# Mutating an antibody against cytidine deaminase

The target is cytidine deaminase from the Parcubacteria group: MLPDSYAVILAARAMEATKKAYAPYSNFPVGAAVAHTSKIAIGCNVENQSFGLTMCAERVAIYSAITTGWLNKTTKITALAVYAVNQDYVKPCGACLQVISEFADENTVILLMDRSNGPIKQLKFADLLPQAFSLE

The starting antibody Fv, with heavy (HC) and light (LC) chains each numbered sequentially: VH: QVQLVQSGAEVKKPGSSVKVSCKASGGIFSRYILSWVRQAPGQGLEWMGRIILFYDAANYAQKFQGRVTITADKSTSTAYMELSSLRSEDTAVYYCARDATGKPESPGTLDYWGQGTLVTVSS VL: DIQMTQSPSSVSASVGDRVTITCRASQGISNRLAWYQQTPGKAPKLLIYAADKLQSGVPSRFSGSGSGTDFTLTISSLQPEDFATYYCQQTYSVPLTFGPGTKVDIK

Folding the sequences together gives this model.
Amino acid sequence: MLPDSYAVILAARAMEATKKAYAPYSNFPVGAAVAHTSKIAIGCNVENQSFGLTMCAERVAIYSAITTGWLNKTTKITALAVYAVNQDYVKPCGACLQVISEFADENTVILLMDRSNGPIKQLKFADLLPQAFSLE
Amino acid sequence: QVQLVQSGAEVKKPGSSVKVSCKASGGIFSRYILSWVRQAPGQGLEWMGRIILFYDAANYAQKFQGRVTITADKSTSTAYMELSSLRSEDTAVYYCARDATGKPESPGTLDYWGQGTLVTVSS
Amino acid sequence: DIQMTQSPSSVSASVGDRVTITCRASQGISNRLAWYQQTPGKAPKLLIYAADKLQSGVPSRFSGSGSGTDFTLTISSLQPEDFATYYCQQTYSVPLTFGPGTKVDIK
């Protein structure tokens, strides 16, 4: 599991990213922060009137990390934090888990936060999508 | 057109749980936002929570947090609301209703409603 | 949470009358206000969204107005099928909240 100071930094970045969310169709702002060691990218959800075109915060963060140049198939995600405003410990959806799996390994950690600054919940990515790592 | 068909009336004892179903047709279920709203006899409307199918995420009103669970099965286009630790004051008609996300300025508005499910909680 | 109130709680009216129902939010909600009609034994039916926009299939005798905290539903000429209970609902933020309702009865 990750040191508390590292987890707190990522959690804060994910929570701050919610302020930029474009979620007029659900009123469900979400923020995410993805990291490889000290490198961090953030994302927020961007909704569309045609809801199938909506992009989740986790995927925006990953796409930004790739475009910025530090995330690729050989640099694995150390951690990904996700937070939904006024919600407790919301997990990535199935589509986001699938995208995360392209850049995850057995050490990748998912960080979840509650609305009341309670303990940061740390989950191994492999526990959320176990089939992705059993076929090495 | 969009239709929401709910399960039938139920009679429950205090302390038990009830699970009401809402089967959707006439649209793309994975894009729905579905709310659950209840109405006690002779009373007004009370929003309980919703599920946002695209995100696989549920939101609950504070009053029901810890007692209500809203889920869905995309393979059957069916949403579920489960209310636990039932009390006599939970006697109500329970509605599922779809959020009108397809028009500007309509999000949060409930444009299609199920027929309602009466849940009676009595000894 | 945003509290919604309605006035009056009930009104007796005759066919052909103009009926006005008001709704107030405990804080500013811009135009994020919907109106519903409910006849006894039936689910609510959406009439107005975004304070003043008429839902498809709703007769033009129904109209809505207002923004911020104060909103009005008007029925310009009451018809026999309009005897029902009317609810406002804020759509501004979760939790979504309803007004207590206004019952429109035959005089």

All structures and outcomes here are computed predictions, untested by experiment.

## HC proline 104 to tyrosine and proline 107 to phenylalanine

Q: In CDR-H3, HC Pro104 has no stable target contact, while Pro107 rests against target Pro24 and Tyr25. What happens when both become aromatic?

A: The predicted effect is strongly negative. The mutant cannot be placed reliably on the target. Losing the prolines may loosen the loop, or the larger rings may not fit.

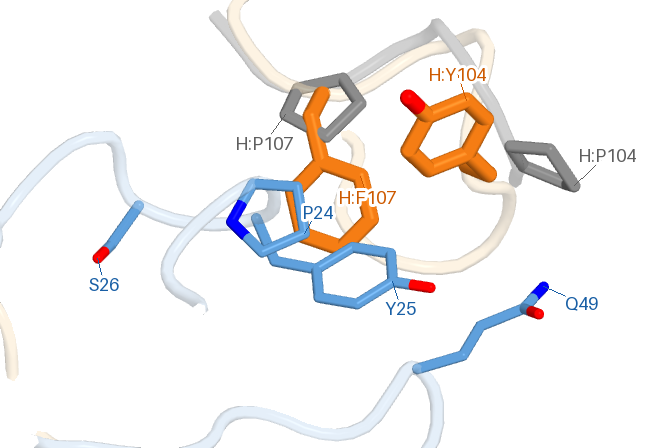
HC proline 104 to tyrosine and proline 107 to phenylalanine, overlaid on the earlier pose near target Pro24 and Tyr25, with old side chains gray, new ones orange and target residues blue. These views use one predicted model apiece and draw its polar contacts as dashes; only those that persist from model to model count as bonds in the text.

## HC arginine 31 to glutamate and glycine 102 to aspartate

Q: HC Arg31, in CDR-H1, lies against the target's helical Phe51 and Gly52. The backbone of HC Gly102, in CDR-H3, hydrogen bonds to target Gln49. How do acidic replacements fare?

A: They are expected to enhance affinity, and both carry forward. Glu31 keeps the packing and adds a hydrogen bond to Gly52's backbone, while Asp102 preserves the Gln49 bond. The added bond may help, though neither mutation is tested alone.

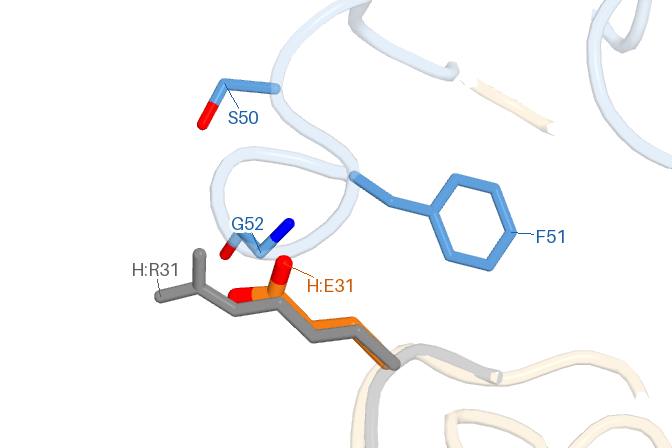
HC arginine 31 to glutamate beside target Phe51 and Gly52.

## HC tyrosine 55 to methionine

Q: HC Tyr55, in CDR-H2, touches target Phe28, Thr54 and Cys56 and hydrogen bonds to Asn45 and Glu47. What does methionine do here?

A: It is expected to reduce affinity sharply. No dependable binding pose emerges. Methionine is hydrophobic but lacks the ring and hydroxyl that probably let tyrosine serve both polar and nonpolar neighbours.

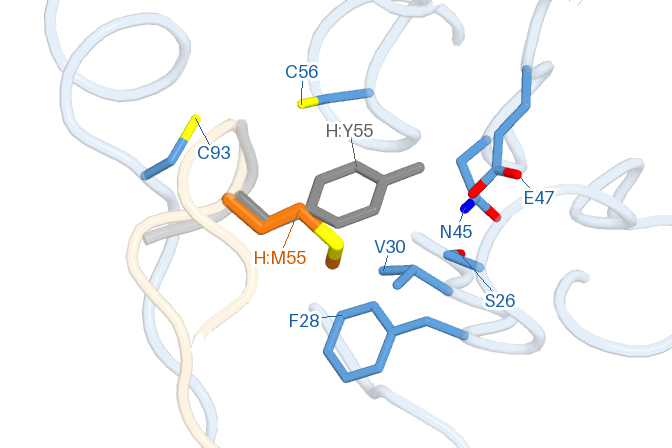
HC tyrosine 55 to methionine, overlaid on the earlier pose near target Phe28, Asn45 and Glu47.

## HC glutamate 31 to serine and asparagine 59 to phenylalanine

Q: HC Glu31 contacts target Phe51 and Gly52, and HC Asn59, in CDR-H2, hydrogen bonds to target Gln87. What follows from shrinking one and enlarging the other?

A: Predicted affinity falls far below that of the best design so far. The mutant's position is uncertain. Serine may be too short to pack, or phenylalanine too bulky and nonpolar beside Gln87.

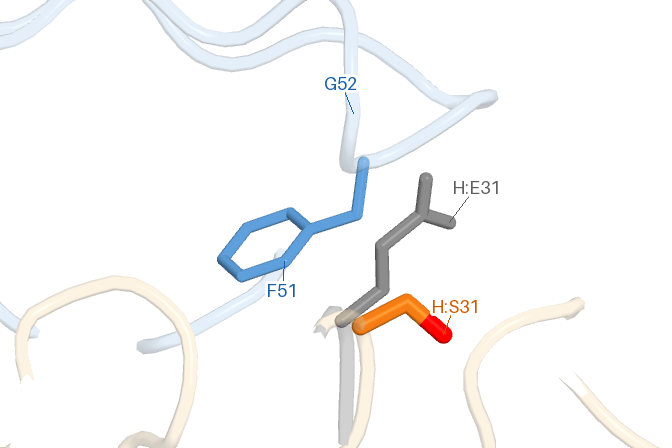
HC glutamate 31 to serine, overlaid on the earlier pose beside target Phe51 and Gly52.

## HC phenylalanine 54 to asparagine

Q: HC Phe54, in CDR-H2, nestles against target Phe51, Gly52, Thr54 and Cys56. How does a small polar residue compare?

A: The predicted effect is large and negative. No trustworthy pose remains, probably because asparagine cannot supply the hydrophobic surface this patch favors.

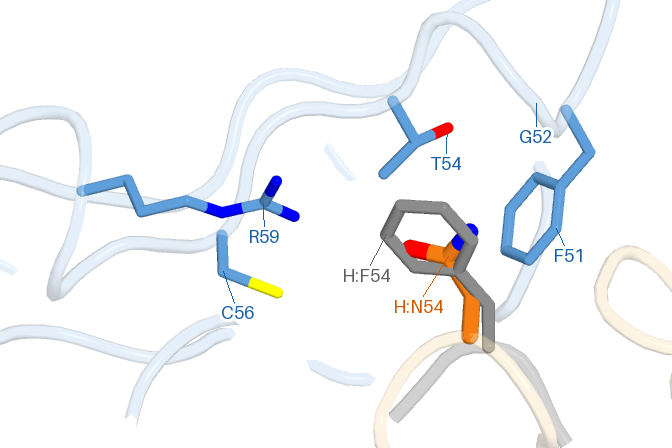
HC phenylalanine 54 to asparagine near target Phe51, Thr54 and Cys56.

## HC proline 107 to arginine

Q: In the best design so far, HC Pro107 leans on target Tyr25. What does a long, charged side chain change?

A: This mutation is expected to enhance affinity and is kept. Arg107 lies against target Asn27, and HC Pro104 gains contact with target Pro24. Arginine's reach and polar tip plausibly suit Asn27, and the loop may settle closer.

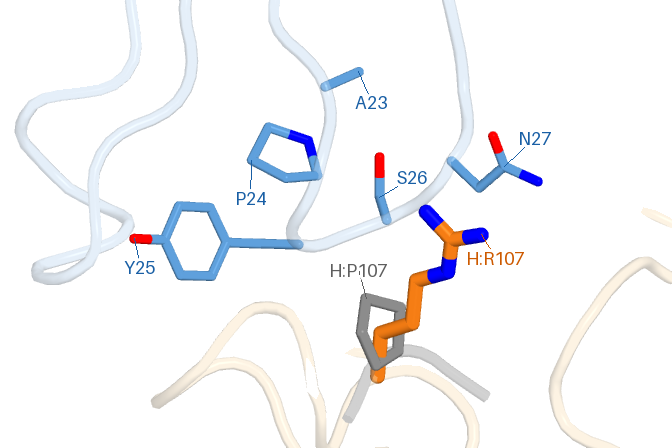
HC proline 107 to arginine beside target Tyr25 and Asn27.

## HC isoleucine 33 to leucine, aspartate 56 to threonine and arginine 107 to proline

Q: HC Ile33, in CDR-H1, touches target Ser26 and Phe51. HC Asp56, in CDR-H2, meets target Cys93 and hydrogen bonds to Gly94's backbone, while HC Arg107 contacts target Asn27. What if all three change?

A: A steep drop in affinity is predicted. Leu33 keeps the same partners, but Thr56 loses the hydrogen bond and only grazes Cys93. Pro107 returns to Tyr25, and HC Pro104 loses Pro24. Undoing the arginine probably contributes, as may the missing bond.

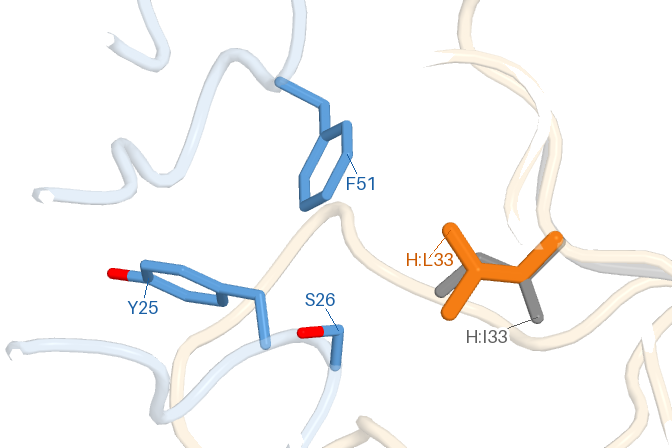
HC isoleucine 33 to leucine near target Ser26 and Phe51.

## HC arginine 50 to serine, isoleucine 52 to valine and arginine 107 to tyrosine

Q: In CDR-H2, HC Arg50 hydrogen bonds to target Ser26's backbone, and Ile52 sits against target Phe28 and Phe51. HC Arg107 touches target Asn27. How does replacing them together turn out?

A: The mutant is expected to reduce affinity greatly. It finds no reliable pose. The shorter residues at 50 and 52 may leave gaps, or tyrosine may fit poorly at 107.

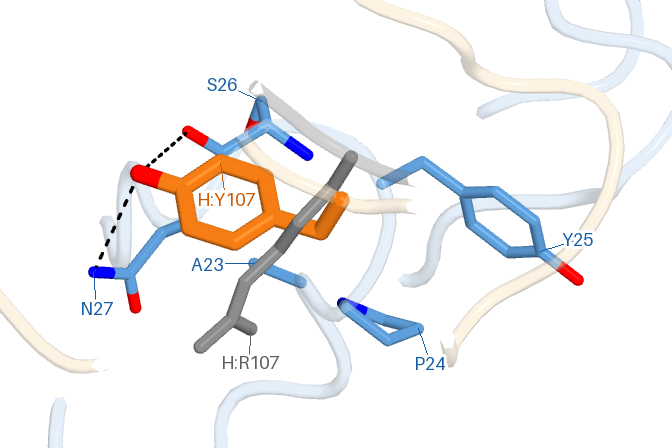
HC arginine 107 to tyrosine near target Tyr25 and Asn27.

## HC arginine 50 to glutamine and threonine 101 to valine

Q: HC Arg50 bonds to target Ser26's backbone, while HC Thr101, in CDR-H3, brushes target Tyr25 and Gln49. What do glutamine and valine bring?

A: Their predicted effect is negative. Gln50 makes no lasting contact, and Val101 still only brushes its neighbours. HC Ile52 loses target Phe51, and HC Asp102 loses its Gln49 bond. Glutamine may be too short to reach Ser26, though valine could share responsibility.

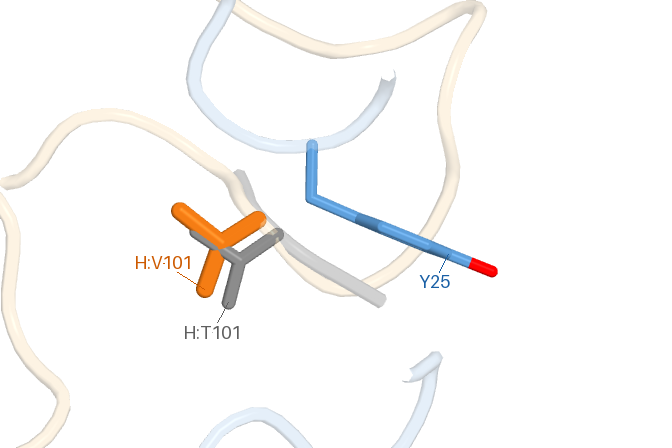
HC threonine 101 to valine beside target Tyr25.

## HC proline 104 to asparagine

Q: HC Pro104 now rests on target Pro24 and Tyr25. How does asparagine perform there?

A: It is expected to reduce affinity. Asn104 retains Pro24 but loses Tyr25. Proline's compact, rigid ring probably both shapes the loop and fits against the target's rings.

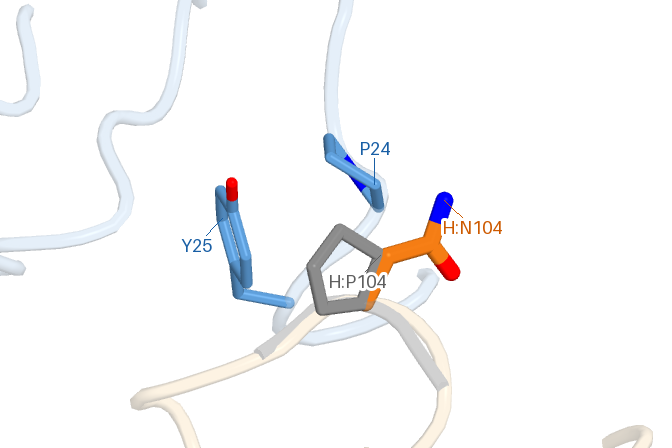
HC proline 104 to asparagine beside target Pro24 and Tyr25.

## HC tyrosine 55 to methionine, HC aspartate 102 to serine and LC serine 93 to tyrosine

Q: HC Tyr55 bonds to target Asn45 and Glu47 amid its packing contacts, and HC Asp102's backbone bonds to target Gln49. LC Ser93, in CDR-L3, skims target Asn27. What does this combination do?

A: The predicted effect is heavily negative. The binding pose is unresolved. Met55 alone gives a similar result earlier, so it could account for this one, leaving the other mutations hard to judge.

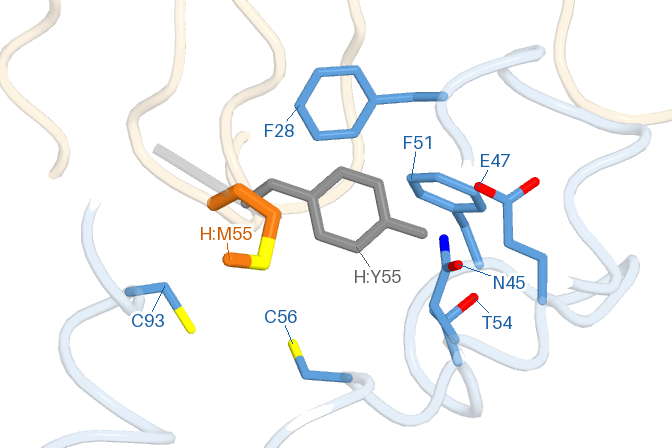
HC tyrosine 55 to methionine, overlaid on the earlier pose near target Asn45, Glu47 and Cys56.

## HC asparagine 59 to serine

Q: HC Asn59 hydrogen bonds to target Gln87. What happens with a shorter polar residue?

A: Predicted affinity is essentially unchanged, and Asn59 stays. Ser59 has only slight contact with Gln87, suggesting that the bond contributes little.

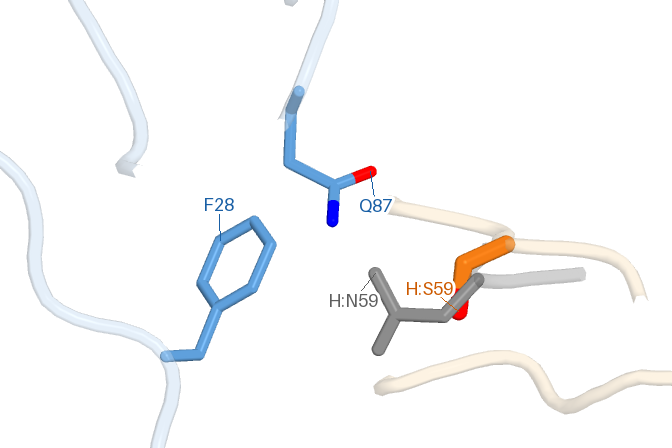
HC asparagine 59 to serine near target Phe28 and Gln87.

## HC aspartate 99 to glutamine, HC serine 106 to leucine and LC proline 95 to glutamate

Q: HC Asp99 and Ser106 in CDR-H3, and LC Pro95 in CDR-L3, all lack persistent target contacts. What comes of mutating them?

A: Together they are expected to enhance affinity, and all carry forward. Gln99 lightly touches target Tyr25 and Ser26, while Leu106 and Glu95 make no stable contact. However, HC Thr101 now meets target Phe51, and LC Val94 meets target Asn27. The benefit may come from repositioned loops, with no single mutation identifiable as the cause.

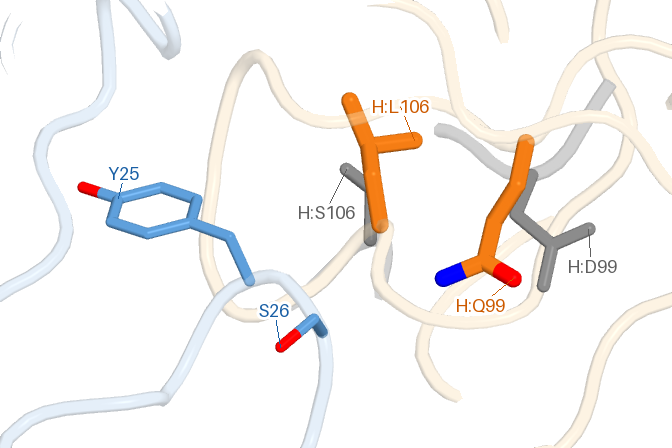
HC aspartate 99 to glutamine and serine 106 to leucine near target Tyr25 and Ser26.

## HC phenylalanine 54 to leucine, asparagine 59 to serine and aspartate 102 to serine

Q: HC Phe54 covers target Phe51, Gly52, Thr54 and Cys56, and HC Asn59 bonds to target Gln87. HC Asp102 now only grazes target Tyr25 and Gln49. How do smaller residues compare?

A: The predicted effect is neutral, so the best design so far stands. Leu54 retains Phe51 and Thr54, Ser59 bonds to Gln87, and Ser102 keeps the light contacts. LC Tyr92 gains a backbone hydrogen bond to target Asn27, while HC Glu31 loses Phe51. Leucine may preserve enough hydrophobic packing where asparagine does not.

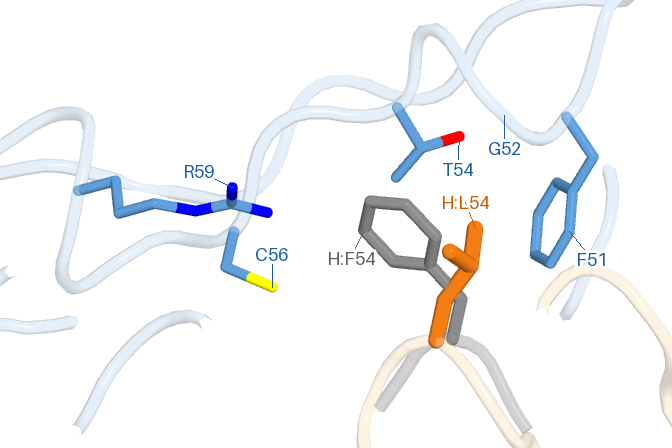
HC phenylalanine 54 to leucine near target Phe51, Thr54 and Cys56.

## The resulting design

The best design overall carries HC Glu31, Gln99, Asp102, Leu106 and Arg107, plus LC Glu95: VH: QVQLVQSGAEVKKPGSSVKVSCKASGGIFSEYILSWVRQAPGQGLEWMGRIILFYDAANYAQKFQGRVTITADKSTSTAYMELSSLRSEDTAVYYCARQATDKPELRGTLDYWGQGTLVTVSS VL: DIQMTQSPSSVSASVGDRVTITCRASQGISNRLAWYQQTPGKAPKLLIYAADKLQSGVPSRFSGSGSGTDFTLTISSLQPEDFATYYCQQTYSVELTFGPGTKVDIK

Its predicted affinity is far better than the starting antibody's, and its modelled interface is moderately confident.

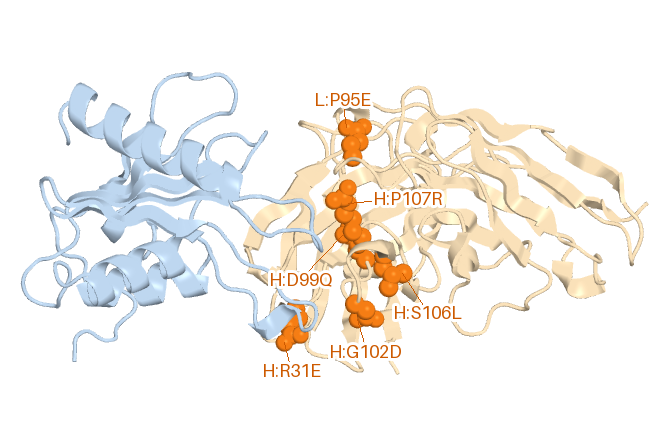
The final complex, with the target pale blue, the antibody pale orange and mutated side chains as orange spheres.

## What this target wants

The predictions favor an interface carried largely by CDR-H2. HC position 55 prefers tyrosine, which packs on target Phe28 and bonds to Asn45 and Glu47. HC position 54 appears to need a hydrophobic residue against target Phe51: phenylalanine, or perhaps leucine. HC Arg50 and Asp56 reach the target backbone and seem worth keeping, although neither is mutated alone. HC Ile33 and Ile52 add packing around Phe51, and HC position 59 tolerates asparagine or serine.

Along the target's Pro24 to Asn27 loop, the predictions favor proline at HC 104 and arginine at HC 107. HC Glu31 and the mutations around the CDR3 loops are supported only in their combinations.

The predictions argue against methionine at HC 55, asparagine at HC 54 or 104, and, more tentatively, shortening HC Arg50 or putting aromatics at HC 104 and 107.